A tyrosine sits beside a tryptophan on a loop of our target, a DUF3168 domain-containing protein. Together with neighboring strands and loops, they form a partly hydrophobic site bordered by charged residues. Our minibinder has 74 residues and meets this site with its first two helices.

The target sequence is: MSSSPDIIKDASDALKPISDRKIIVMQGWYDKNIHDKHVTLWDLGENDENYSDDDAEGVTLSVQVTIFSESDEVELAREIKSLMKANDFSFDGRNGDDSKPEDGIYMKAQRFSKFYETEE

The binder starts as: SSWMEVDRVIFRMEILLQDLLEEDRELYREFPSRFKREVKRVLGDPNISPEEARRRFERLLREAEEARRRRRGQ

A model of the two together, with the target as the first chain:
């Protein structure tokens, strides 16, 4: 039985060094009951059209990786970007750098994509 | 960037959803599904501007806030 691409699993695997440090990395939404920083993964689905120099057939899936923290987690955001790029994700650049907290919480969202080649 | 404003609306919805989880299970079952579907559709579509994305998400946020008020006010 063939399996579908699983961008959440792939992103979780890429961020293992962070979760190994006991920073919560989870699929889901902001959780106000987590009183420490936590990282959420959000499946953003398939892009409609993705042109590349290769013209290879496949799908590009996107994921949002968000840090919620009482501190402005600039270094963790850099580490997340580096880990994702090392695992074949592309940083898509459509994100904000929100240094102003909401309800005392800083949110740093980064969006990534990964191309999954179609099997025949 | 203009996508920063979109991210802030998403965050406000996430905060509201956490309040609803504790307060109103029926609304909490309805709105996360609707919000997730809209976010996936909009952010996955390269033709949607950040202004349009923000407007769509703000509409859902306002709808959820109004539903909450009606349930609180009976």
């Amino acid at each position: 039985m063939s399996s579908s691409p699983d961008i959440i699993k792939d992103a979780s695997d890429a961020l293992k060094p962070i979760s190994d440090r006991k920073i919560i990395v989870m699929q889901g939404w902001y959780d106000k009951n987590i009183h420490d920083k936590h990282v959420t993964l959000w499946d953003l689905g398939e892009n409609d059209e993705n042109y590349s120099d290769d013209d290879a057939e496949g799908v590009t899936l996107s994921v949002q990786v968000t840090i919620f923290s009482e501190s402005d987690e600039v270094e963790l955001a850099r580490e997340i970007k580096s880990l994702m790029k090392a695992n074949d994700f592309s940083f898509d650049g459509r994100n904000g750098d929100d240094s102003k907290p909401e309800d005392g919480i800083y949110m740093k969202a980064q969006r990534f994509s990964k191309f999954y080649e179609t099997e025949e | 960037s203009s996508w920063m404003e979109v991210d802030r609306v998403i965050f406000r919805m996430e905060i509201l959803l956490q309040d609803l989880l504790e307060e109103d299970r029926e609304l909490y079952r309805e709105f996360p599904s609707r919000f997730k579907r809209e976010v996936k559709r909009v952010l996955g579509d390269p033709n949607i501007s950040p202004e349009e994305a923000r407007r769509r998400f703000e509409r859902l946020l306002r709808e959820a806030e109004e539903a909450r008020r009606r349930r609180r006010g009976q």

All structures and outcomes here come from computed predictions of the interface, and none is measured. Each step mutates the working design, meaning the best binder so far.

## Step 1: Position 48

What does I48V, which removes a single carbon from a binder loop, do to the complex? It is predicted to stabilize it. Isoleucine has no steady partner, while valine just grazes target R94, a contact too faint to explain the gain. V48 enters the working design.

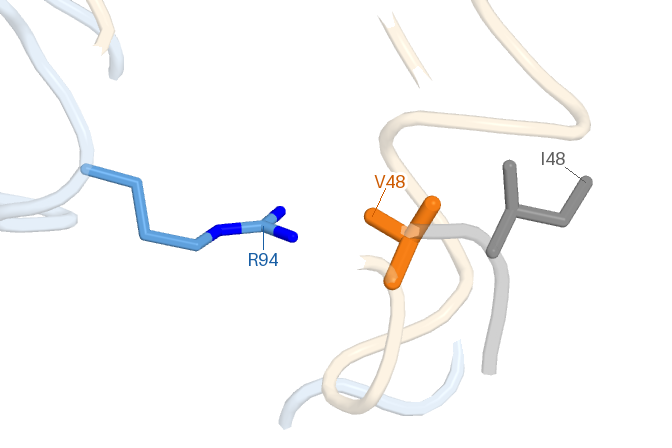
I48V near target R94, with the old side chain gray, the new one orange and the target blue. Here and below, any dashes link polar atoms that lie close in one sampled model; a bond that most other predictions lack is treated as absent in the text.

## Step 2: Positions 11, 14 and 15

How about F11V, E14L and I15V, all in helix 1? Together they are predicted to destabilize the complex greatly. Binder F11 nestles among target Y30, F68, E102, I105 and M107, while binder I15 touches that same tyrosine and E14 hydrogen-bonds to its backbone. The variant cannot be placed reliably, but the valines probably fill less space, and leucine's side chain cannot hydrogen-bond. We keep none.

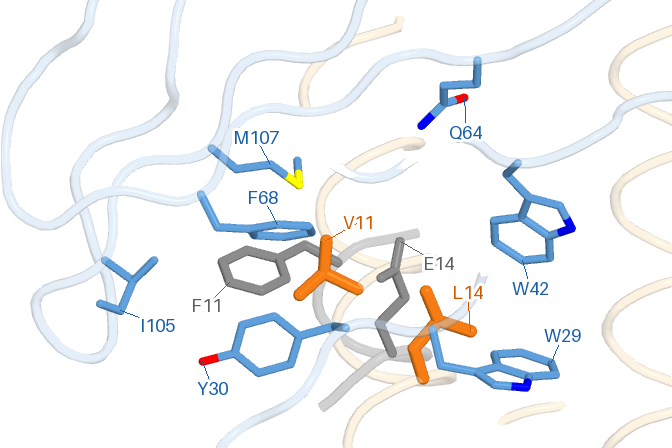
F11V and E14L, with target W29, Y30, F68 and M107.

## Step 3: Positions 21, 25 and 48

What if L21E in helix 1 and R25P in helix 2 accompany the reversal V48I? The set is predicted to destabilize the complex and is dropped. Neither binder L21 nor R25 steadily touches the target, and the variant's position is uncertain. Proline may disturb its helix, though undoing the earlier gain near target R94 could also contribute.

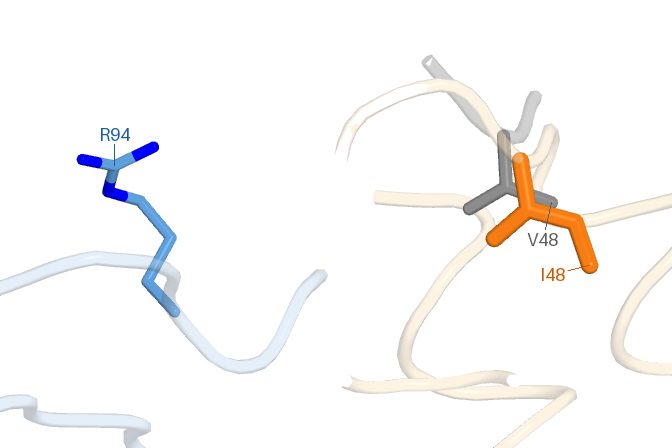
V48I beside target R94.

## Step 4: Positions 7, 11 and 45

Where do D7F and F11Y in helix 1, plus D45N in the loop, take us? They are predicted to destabilize the complex, so the working design stands. Binder position 7 exchanges a salt bridge to target R111 for contact with target Q64, G96, M107 and A109. Binder Y11 gains a hydrogen bond to target D103, but position 45 loses its backbone bond to target R94, and binder R8 loses its salt bridge to target E102. The polar losses may outweigh the gains.

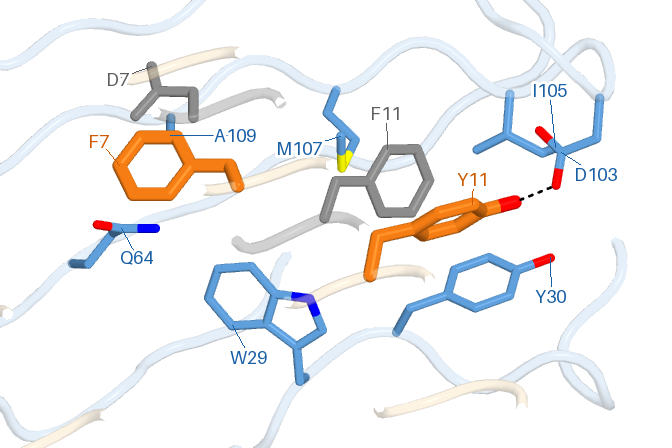
F11Y and D7F, with target Y30, Q64, D103 and M107.

## Step 5: Positions 7 and 14

What would you expect from D7Y and E14S in helix 1? This pair is predicted to stabilize the complex greatly, and both are kept. Binder Y7 covers the same patch as phenylalanine, but also hydrogen-bonds to target Q64, R111 and the backbone of R94. A ring with a polar tip seems suited to this mixed surface. Binder S14 only brushes target W29 and Y30, yet removing a charge beside those rings may help too, so we cannot divide the credit.

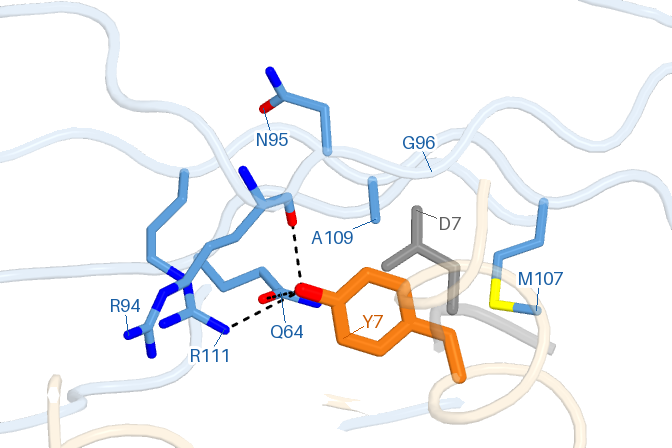
D7Y among target Q64, R94, M107, A109 and R111.

## Step 6: Position 3

Does W3E, near the start of helix 1, make a difference? It is predicted to destabilize the complex sharply. Tryptophan lies against target R94, whereas glutamate merely skims target N95 and forms no salt bridge. A broad ring apparently serves this arginine better than an opposite charge does. Binder W3 stays.

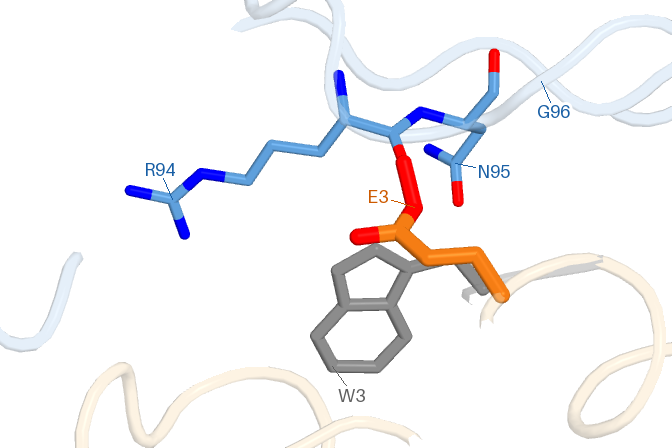
W3E with target R94, N95 and G96.

## Step 7: Position 11

What does F11Y do alone? It is predicted to stabilize the complex and is carried forward. The ring retains its neighbors, target Y30, F68, E102, I105 and M107, and adds a hydrogen bond to target D103, a likely source of the gain. Recall that this mutation was discarded in step 4: a group's outcome need not apply to each member.

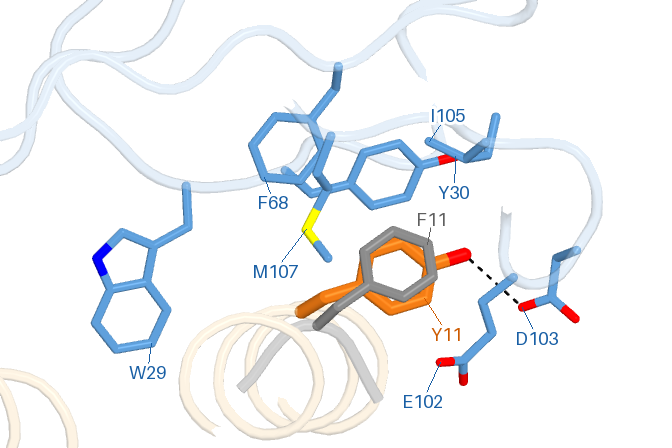
F11Y among target Y30, F68, D103, I105 and M107.

## Step 8: Positions 10, 11 and 22

How does helix 1 respond to I10W, Y11S and E22G? They are predicted to destabilize the complex severely, and we leave them behind. With no dependable structure, we reason from the old contacts. Serine removes the ring at binder position 11, glycine forfeits a salt bridge to target K32, and tryptophan may crowd target W29 and W42, where isoleucine fits.

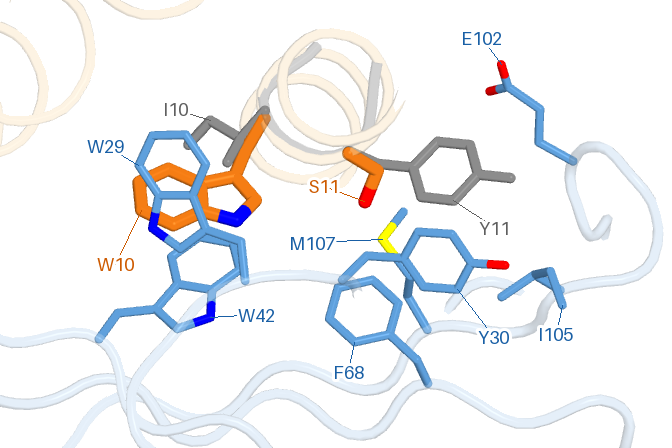
Y11S and I10W laid onto the earlier design's pose, near target W29, Y30 and W42.

## Step 9: Positions 7, 18 and 35

And Y7E with Q18N in helix 1, plus F35L in helix 2? A large destabilization is predicted, so none is retained. The variant's placement is unresolved. Binder Q18 normally bonds to the backbone of target Y30 and K32, and binder F35 touches target W29. Those contacts may change, while glutamate at position 7 removes the ring lying against target Q64 and A109.

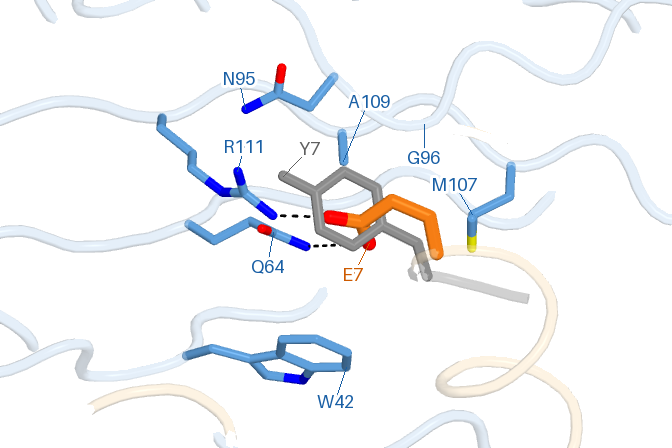
Y7E with target Q64, M107, A109 and R111.

## Step 10: Positions 18, 35 and 45

What happens when Q18N and F35L come with D45N instead? They are predicted to stabilize the complex, and all three join the working design. Binder N18 keeps the backbone bond to target K32, binder L35 still meets target W29, and binder N45 remains marginal at target R94. Elsewhere, binder Y11 gains a bond to the backbone of target E102. No single cause stands out, but the comparison points to Y7E as the likely problem in step 9.

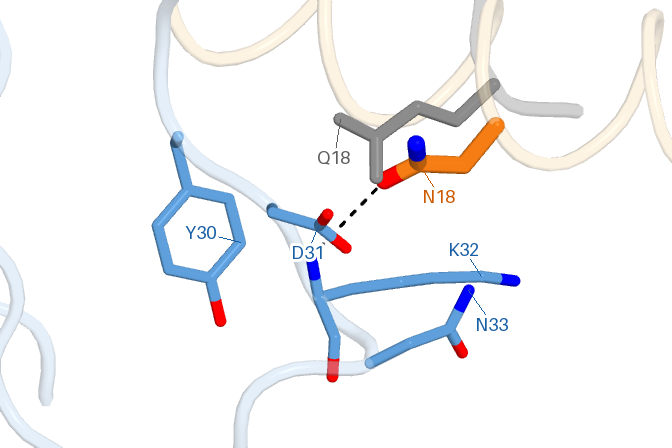
Q18N beside target Y30, D31, K32 and N33.

## Step 11: Positions 15 and 19

What follows from I15E and D19E in helix 1? They are predicted to destabilize the complex strongly and are set aside. Binder I15 rests against target Y30, and binder D19 pairs with target K32. The new arrangement is uncertain, but putting charge against the ring may be costly, and the longer acid may meet the lysine less well.

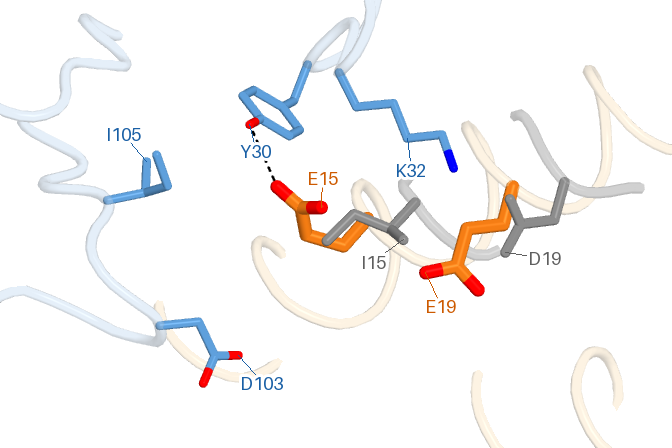
I15E and D19E, with target Y30 and K32.

## Step 12: Positions 1, 3 and 4

Suppose the binder's N-terminal end receives S1F, W3Y and M4Y: what then? The complex is predicted to be greatly destabilized, and we keep the old residues. Binder S1 has only glancing contacts, but W3 covers target R94, and binder M4 fits against target G96, D98 and M107. Rigid tyrosine may not follow methionine's flexible path, although no trustworthy structure shows this.

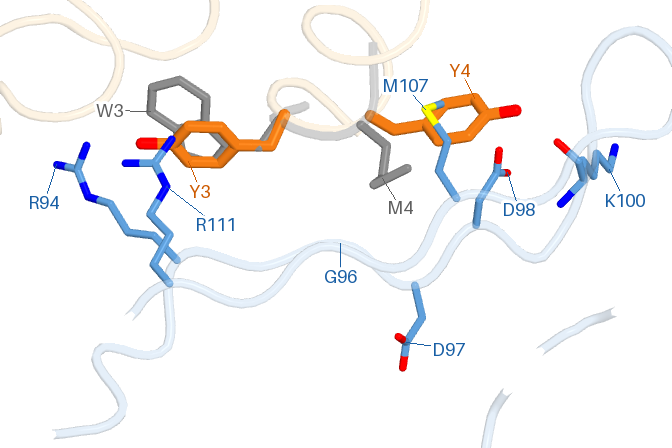
M4Y and W3Y laid onto the earlier design's pose, near target R94, D98 and M107.

## Step 13: Positions 19, 40 and 43

How does D19E fare alongside K40Q and L43W in helix 2? The trio is predicted to destabilize the complex heavily and is discarded. Glutamine cannot reproduce binder K40's salt bridge to target D43, and tryptophan may be too bulky for leucine's place against target W42 and L44. Since the variant has no clear placement, we cannot tell which mutation matters most.

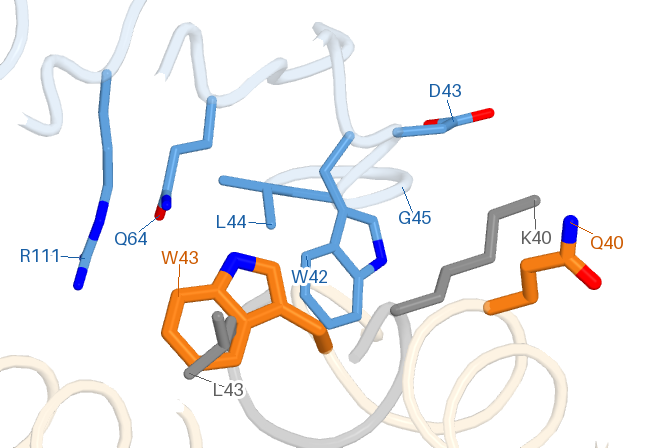
L43W and K40Q, with target W42, D43 and L44.

## Step 14: Positions 11, 14 and 39

What do you make of Y11F and S14N in helix 1, with V39A in helix 2? They are predicted to destabilize the complex greatly, and none survives. Phenylalanine lacks the hydroxyl for bonding to target D103, asparagine may crowd target W29 and Y30, and alanine offers less surface to target W29 and W42. These remain inferences, as the new geometry is unreliable.

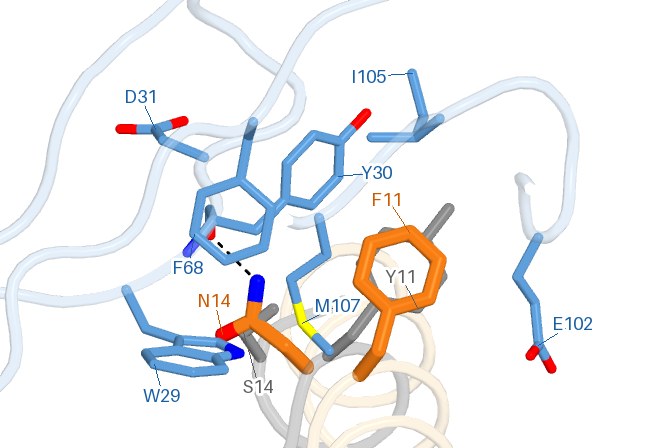
Y11F and S14N, with target W29, Y30, F68 and M107.

## Step 15: Positions 11 and 15

Which way do Y11H and I15Q move the complex? They are predicted to destabilize it by a wide margin, so the working design is unchanged. Both existing residues contact target Y30, and their more polar replacements probably cover it less well. Histidine may also fall short of target D103, though the binder's position is too uncertain to tell.

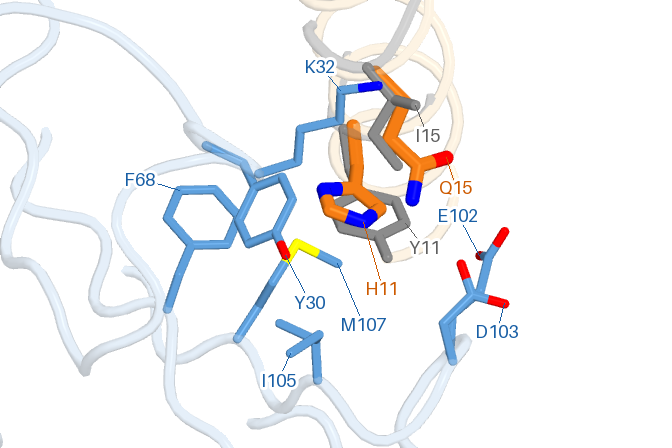
Y11H and I15Q laid onto the earlier design's pose, near target Y30, F68 and D103.

## Step 16: Position 40

What about K40Y by itself in helix 2? It is predicted to destabilize the complex sharply. Tyrosine preserves contact with target L44 and G45 but loses the salt bridge to target D43, suggesting that the charge matters. Binder Y11 also loses its hydrogen bonds to target E102 and D103, so the cost may spread across the interface. Lysine stays.

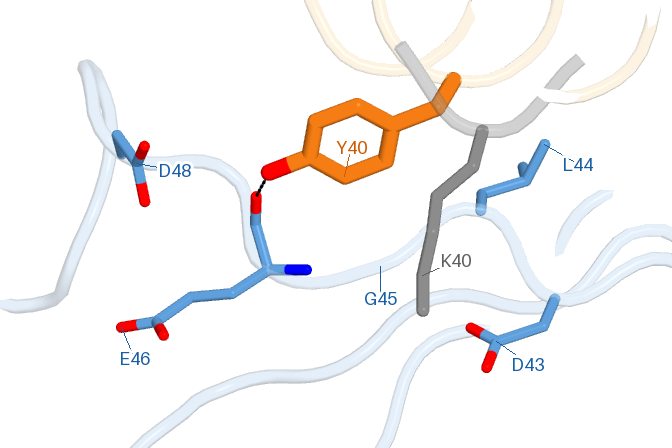
K40Y beside target D43, L44 and G45.

## Step 17: Position 4

How does M4R in helix 1 compare? It is predicted to destabilize the complex, and methionine remains. Arginine forms a salt bridge with target D98 but gives up the close fit against target G96, D98 and M107. The new ion pair apparently does not repay the lost packing.

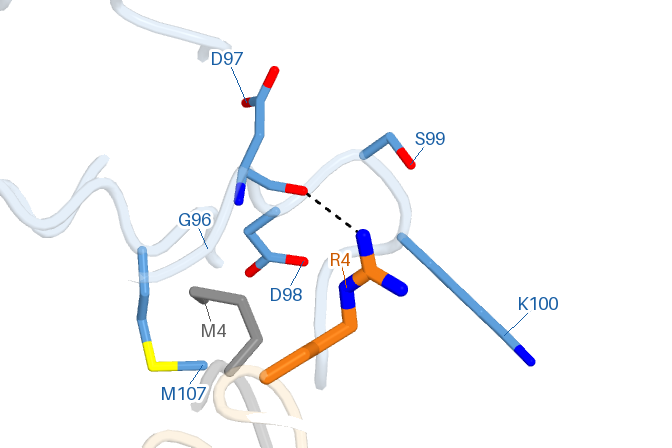
M4R with target G96, D98 and M107.

## Step 18: Position 46

What does P46A do in the binder loop? Predicted stability is essentially unchanged. Alanine loses proline's contact with target E49 but preserves the backbone hydrogen bond to target R94, which may explain the tolerance. We retain proline.

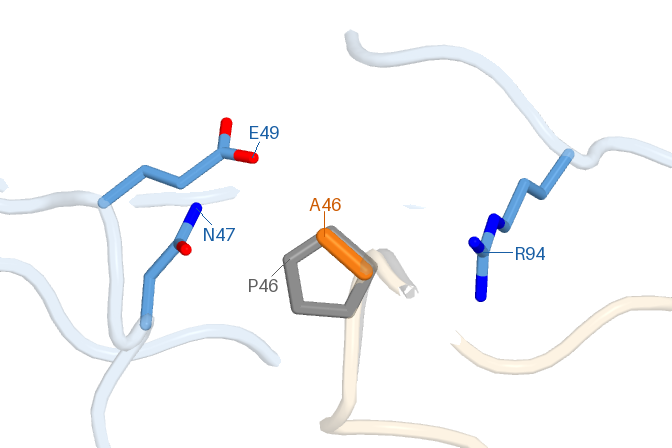
P46A near target N47, E49 and R94.

## The resulting design

The best design is the one from step 10, carrying D7Y, F11Y, E14S, Q18N, F35L, D45N and I48V. It is predicted to form a far more stable complex than the starting binder, with a confidently modelled interface.

Its sequence is: SSWMEVYRVIYRMSILLNDLLEEDRELYREFPSRLKREVKRVLGNPNVSPEEARRRFERLLREAEEARRRRRGQ

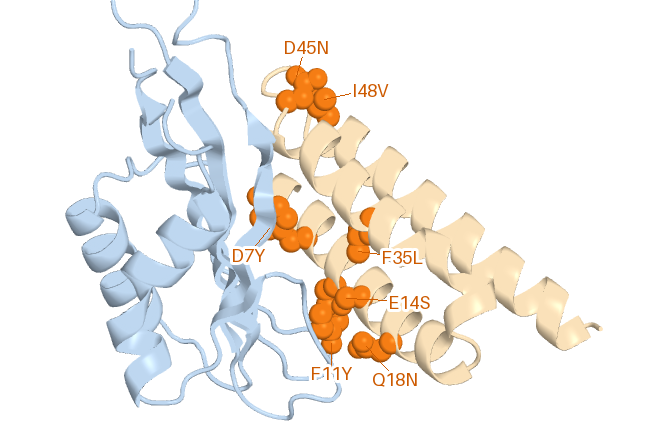
The whole final complex, with the target pale blue, the binder pale orange and side chains that differ from the start as orange spheres.

So what does this target want? The predictions favor tyrosines at binder positions 7 and 11, where the rings meet the surface around target M107 and the hydroxyls find polar partners: target Q64 and R111 for the first, target D103 for the second. Single mutations also support a broad aromatic at binder position 3, a flexible hydrophobic residue at 4, a positive charge at 40 facing target D43, and valine over isoleucine at 48.

Less directly, the predictions favor aliphatic side chains at binder positions 10, 15, 35, 39 and 43 around target W29, Y30 and W42. Compact polar residues at binder positions 14 and 18 bond to the target's loop backbone, and aspartate at 19 pairs with target K32. This evidence comes from grouped mutations, so each assignment is tentative.

The predictions disfavor shrinking the central rings, replacing hydrophobic contacts with charges, giving up the salt bridge at binder position 40, and probably adding bulk where a smaller side chain already fits.